The target was a bacterial nucleotidyltransferase domain-containing protein: MAKRDAGYAMFRAKPGGLMTLEEKTALDELKRVLQERCGATSVVVYGSKARGDDSPDSDIDVMVVLEDYTPQIESAVDEAVYEINLAHDCLISVVIFGRQELEEGPLGESPLYKRILAEGVPV

The starting binder was an antibody Fv: VH: EVQLVESGGGVVQPGGSLRLSCAASGFDLNDYFMSWIRQAPGKGLEWVSGIERFATKKYYRDSVKGRFTISRDNSRKTLYLQMNSLRAEDTAVYYCARGPVWADPDDLESYWGQGTTVTVSS VL: DIVMTQTPLSLPVTPGEPASISCRSNQDLVDDDGNNLLEWYLQKPGQSPRLLIYKASDRASGVPDRFSGSGAGTDFTLRISRVEAEDVGVYYCMQILETPRTFGQGTKVDIK

Binder residues carry HC or LC for heavy or light chain, and unprefixed residues are the target's. Numbering is sequential along each chain. All structures and changes in binding came from computation, with nothing measured at the bench.

At the outset, HC F54 of CDR-H2 lay against a hydrophobic patch formed by strand residues V44 and M63 and helical residues Y113, I116 and L117. Beside it, HC R53 hydrogen-bonded to the target backbone and HC T56 to E103. CDR-H1 met T41, S42 and P122, while CDR-H3 and the light chain reached the target's N-terminal stretch.

## Step 1: HC D28→V + F54→M

HC D28 only grazed Q35 and T41, whereas HC F54 covered the hydrophobic patch. The variant was predicted to bind far more weakly than the running best, still the starting design. No reliable pose emerged. Flexible methionine probably could not replace a flat aromatic ring, although the valine may have contributed.

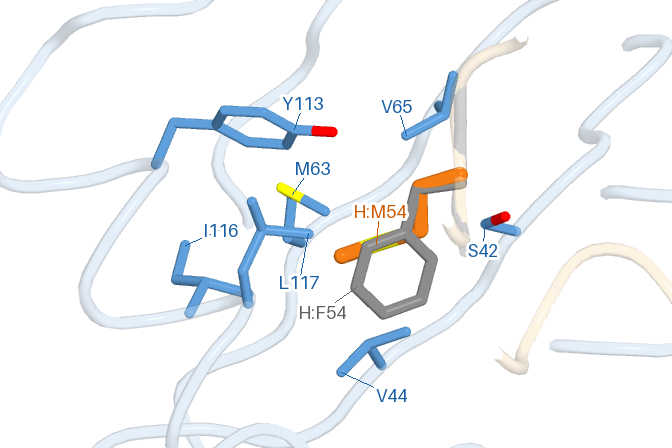
HC F54→M near V44, M63, Y113 and L117, with the old side chain gray, the new one orange and target residues blue. These views use one predicted model apiece and draw its polar contacts as dashes; the text counts only contacts that most of the models share.

## Step 2: HC D28→N + D31→T

HC D28 was peripheral, while HC D31 hydrogen-bonded to S42 and rested against P122. These mutations weakened modelled binding. In a shifted pose, HC N28 brushed T41, and HC T31 kept P122 but ceded the S42 bond to HC N30. HC F54 also lost I116. Aspartate may have suited the serine hydroxyl better, but neither mutation was tested alone.

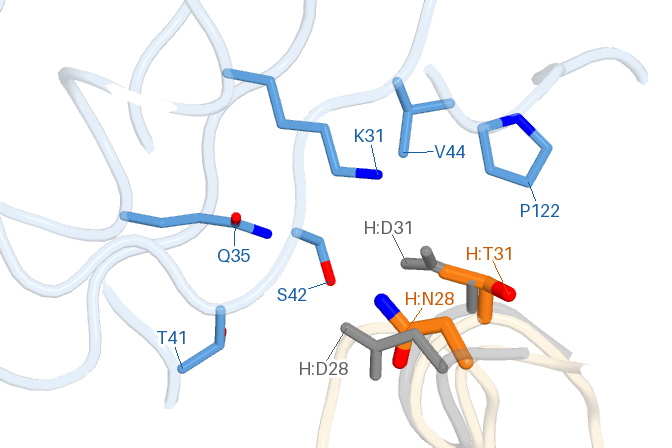
HC D28→N + D31→T with Q35, T41, S42 and P122.

## Step 3: HC T56→R + A103→G

HC T56 bonded to E103 through both backbone and side chain, and HC A103 shared a backbone hydrogen bond with M10. Predicted affinity was roughly maintained, and the pair was not kept. The pose shifted, leaving HC G103 just brushing V121. HC R56 formed a salt bridge with E103 but also lay against R99, so attraction and repulsion may have cancelled.

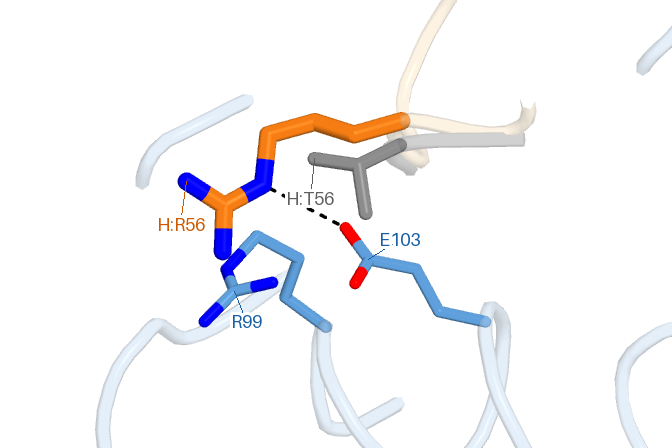
HC T56→R beside R99 and E103.

## Step 4: HC F54→L + LC E98→G

HC F54 occupied the hydrophobic patch, and LC E98 scarcely reached K3. The computed hold on the target became far looser, with no dependable pose to inspect. Since the glutamate touched so little, the likelier cause was leucine, which is hydrophobic but lacks the ring's broad face.

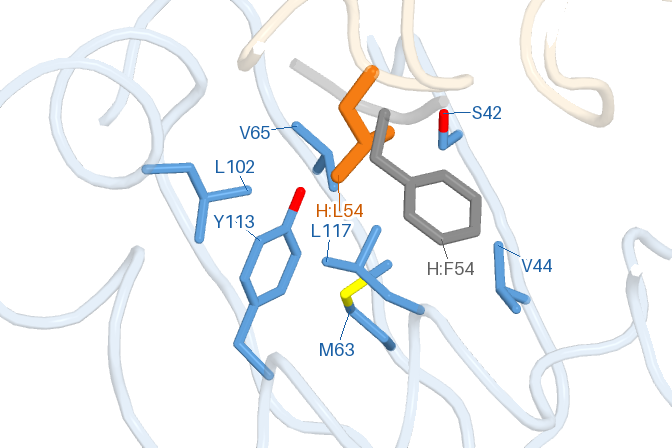
HC F54→L laid onto the earlier pose, among V44, M63, Y113 and L117.

## Step 5: HC F54→L + LC D32→I

The same replacement at the patch came with a mutation of LC D32, which lightly touched R4. Here the pair sharply lowered expected binding. The binder again could not be placed with confidence, and the shared leucine was the natural suspect.

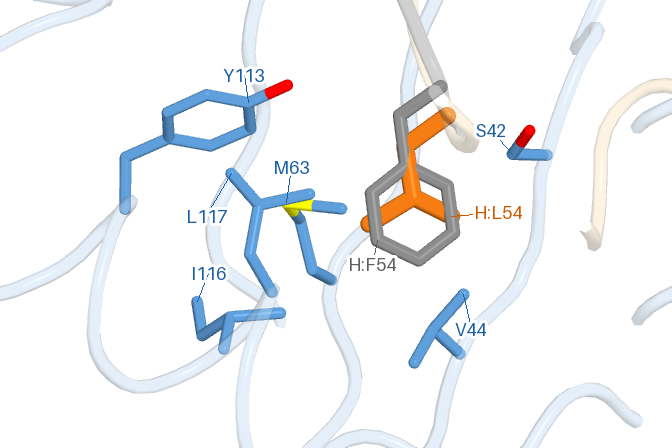
HC F54→L with V44, M63, Y113, I116 and L117.

## Step 6: HC A55→S + A103→G

HC A55 skimmed L102, E103 and Y113, and HC A103 had its backbone bond to M10. The variant was predicted to bind more strongly and became the running best. It took a different pose, with HC S55 against E103 and HC G103 bonded backbone to backbone with E119. Glycine's flexibility may have allowed this, but it had brought no net gain in step 3, so the credit stayed with the pair.

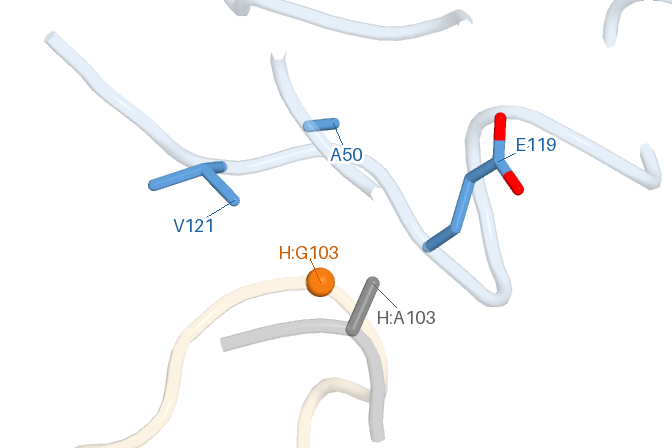
HC A103→G near A50, E119 and V121, with the old binder laid onto the new pose.

## Step 7: HC Y32→G + R53→M

In the new running best, HC Y32 rested on P122. HC R53 lay along L117, hydrogen-bonded to the backbones of L117 and G120, and bonded to Y113 through its own backbone. The mutations greatly weakened modelled binding and left no trustworthy pose. Methionine lacks arginine's side-chain donors and glycine has no ring to lay on proline, so either loss could have mattered.

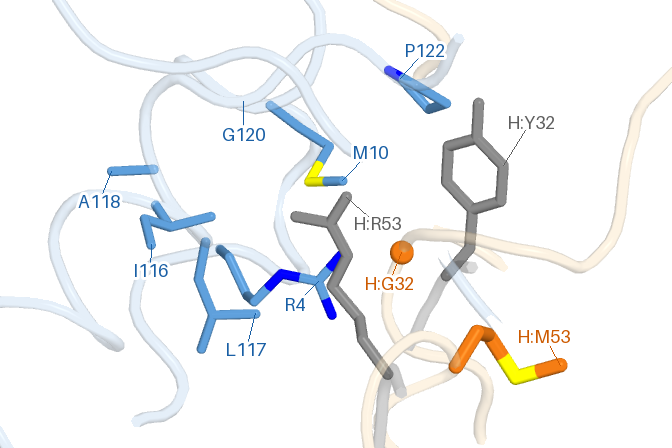
HC Y32→G + R53→M with L117, G120 and P122.

## Step 8: HC R53→N + D106→R

HC R53 held the backbone at L117 and G120, and HC D106 formed a salt bridge with R12. Predicted affinity worsened greatly. The pose shifted, HC N53 only grazed Y113 and L117, and HC R106 found no lasting partner. Asparagine was probably too short, and the charge reversal near R12 may have added to the cost.

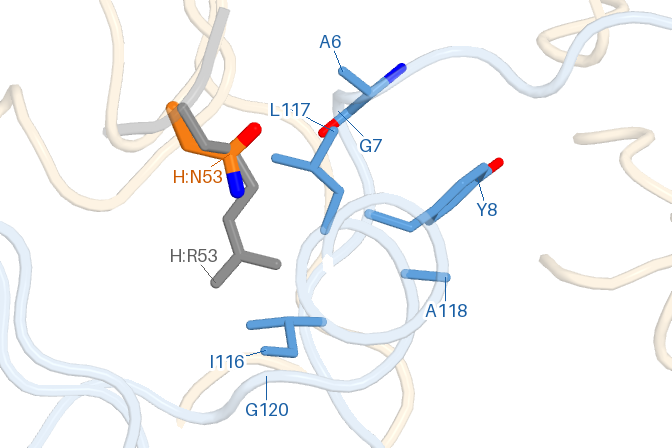
HC R53→N near I116, L117, A118 and G120.

## Step 9: HC R53→L + V101→M

HC R53, with its backbone partners, was now mutated alongside HC V101, which skimmed A118, E119 and G120. The computed hold was much looser. HC L53 lay against M10 and L117 without the hydrogen bonds, and HC M101 made no stable contact. The shifted pose also broke a salt bridge between LC D33 and R115. Hydrophobic contact alone apparently could not stand in for arginine.

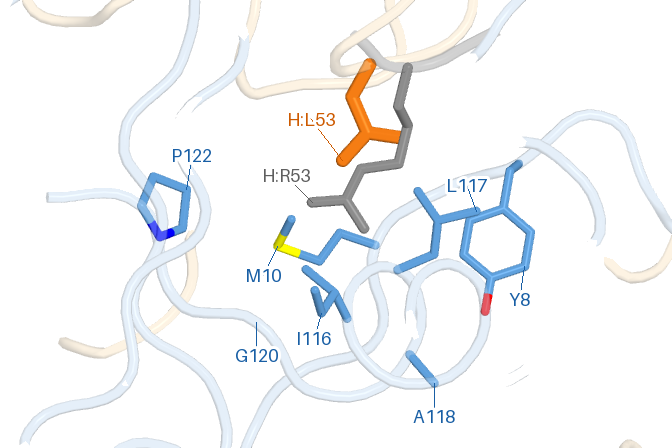
HC R53→L with M10, L117, G120 and P122.

## Step 10: HC G103→V + Y111→E

HC G103 had its backbone bond to E119, while HC Y111 had no consistent target contact. Here the mutations lowered expected binding. The pose moved, HC V103 lost the bond and merely brushed R12, and HC E111 stayed uninvolved. Branched valine may have constrained the loop, though an indirect effect of the glutamate remained possible.

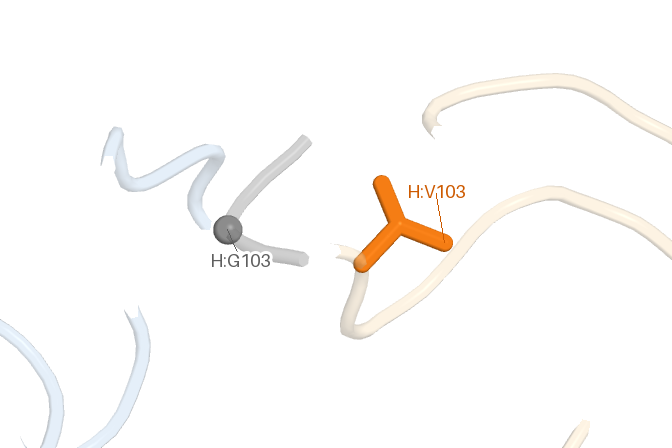
HC G103→V, with the old binder laid onto the new pose and no target residue near enough to draw.

## Step 11: HC S55→T + G103→A

HC S55 sat against E103, and HC G103 bonded to E119. The variant was predicted to bind on par with the running best and was not carried forward. HC T55 reached both L102 and E103, and HC A103 exchanged the E119 bond for contact with A50. HC R53 lost its bond to Y113, so added packing perhaps offset lost hydrogen bonds.

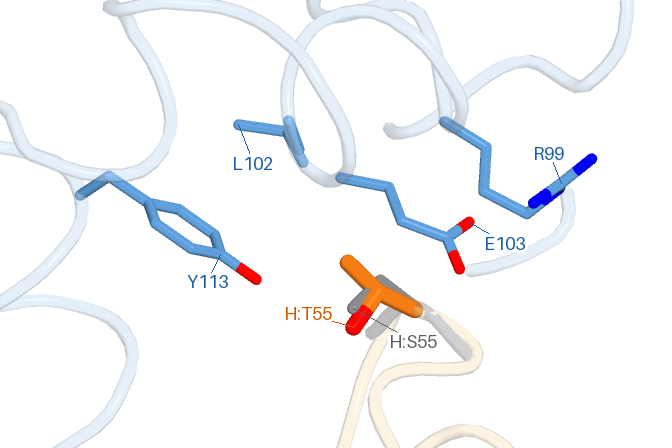
HC S55→T beside L102, E103 and Y113.

## Step 12: HC F54→L + S55→R

HC F54 now contacted S42, V44, M63, Y113 and L117, with HC S55 against E103. The pair severely weakened modelled binding. In a different pose, HC L54 retained only M63 and Y113, while HC R55 bonded to the backbones of L102 and G108. Those bonds seemingly could not make up for poorer coverage of the patch.

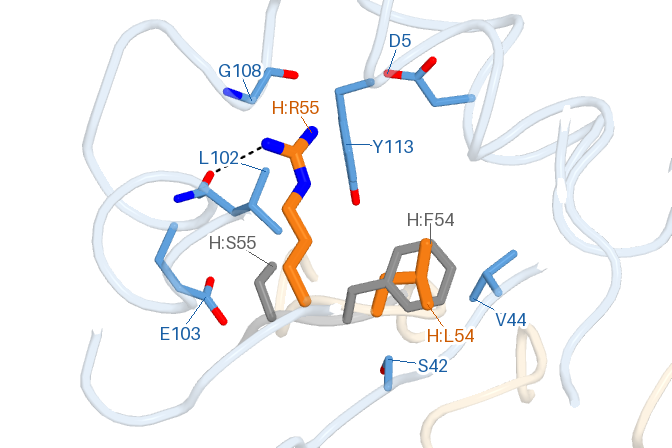
HC F54→L + S55→R with V44, L102, E103, G108 and Y113.

## Step 13: HC F33→W + T56→N

HC F33 had no persistent target contact in the running best, and HC T56 hydrogen-bonded to E103. Predicted affinity improved, making this the running best. The mutated residues' contacts did not explain it: HC W33 still had no steady partner, and HC N56 only grazed R99 and E103. Elsewhere, HC E52 gained a bond to Y113, HC S55 met L102 and HC P105 met P15, while HC N30 released T41 and S42. The benefit may have come from the loops settling differently.

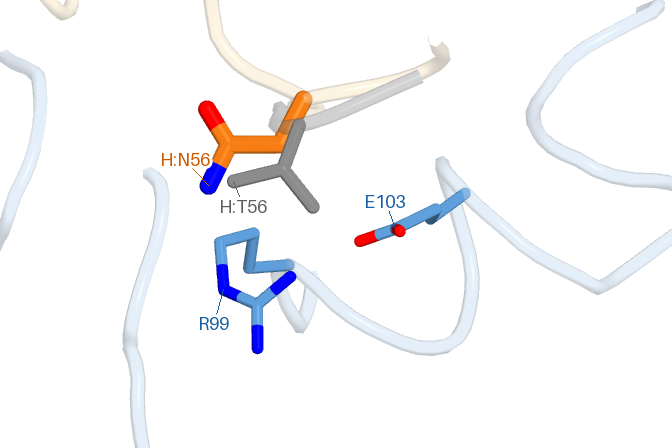
HC T56→N beside R99 and E103.

## Step 14: HC R53→G + K57→D

HC R53 still held L117 and G120, while HC K57 lay against E103 and formed a salt bridge with E109. The computed hold became far looser, and no credible pose remained. Removing the arginine's donors and placing an acid near glutamates were both plausible causes.

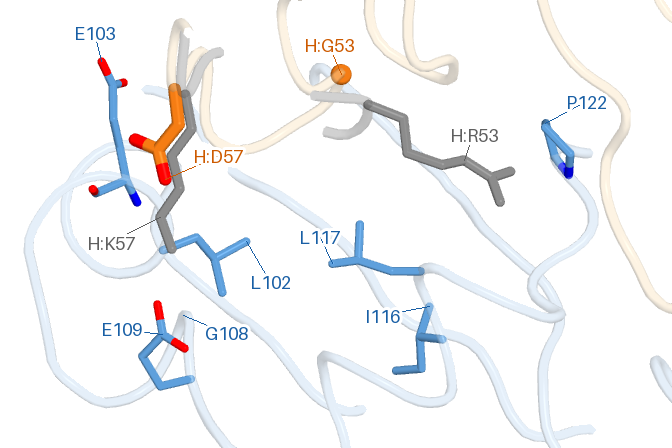
HC R53→G + K57→D laid onto the earlier pose, with E103, E109 and L117.

## The resulting design

The overall best came from step 13, carried HC F33→W + A55→S + T56→N + A103→G, and was predicted to bind far better than the start, with a confidently modelled interface.

Its sequence was: VH: EVQLVESGGGVVQPGGSLRLSCAASGFDLNDYWMSWIRQAPGKGLEWVSGIERFSNKKYYRDSVKGRFTISRDNSRKTLYLQMNSLRAEDTAVYYCARGPVWGDPDDLESYWGQGTTVTVSS VL: DIVMTQTPLSLPVTPGEPASISCRSNQDLVDDDGNNLLEWYLQKPGQSPRLLIYKASDRASGVPDRFSGSGAGTDFTLRISRVEAEDVGVYYCMQILETPRTFGQGTKVDIK

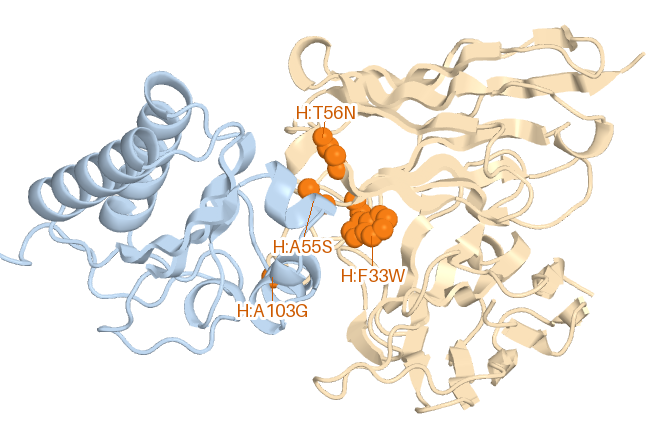
The whole final complex, with the target pale blue, the binder pale orange and side chains that differ from the start as orange spheres.

## What the predictions favored

The predictions favored a heavy-chain interface centred on CDR-H2, with phenylalanine at HC 54 covering the hydrophobic patch and arginine at HC 53 reaching the backbone of L117 and G120. Every variant that replaced either fared far worse, though each also carried another mutation. Around that core, HC D31 and HC E52 supplied carboxylates for S42 and Y113, HC Y32 a ring for P122, and HC K57 a positive charge for E109. CDR-H3 added packing against P15, A118 and V121.

Small residues suited HC 55 and HC 103, either serine with glycine or threonine with alanine, and HC W33 with HC N56 was favored as a pair. The predictions argued against aliphatic substitutes at HC 54 and uncharged ones at HC 53, and more tentatively against valine at HC 103, losing HC D31, or reversing the charge at HC 57 or HC 106.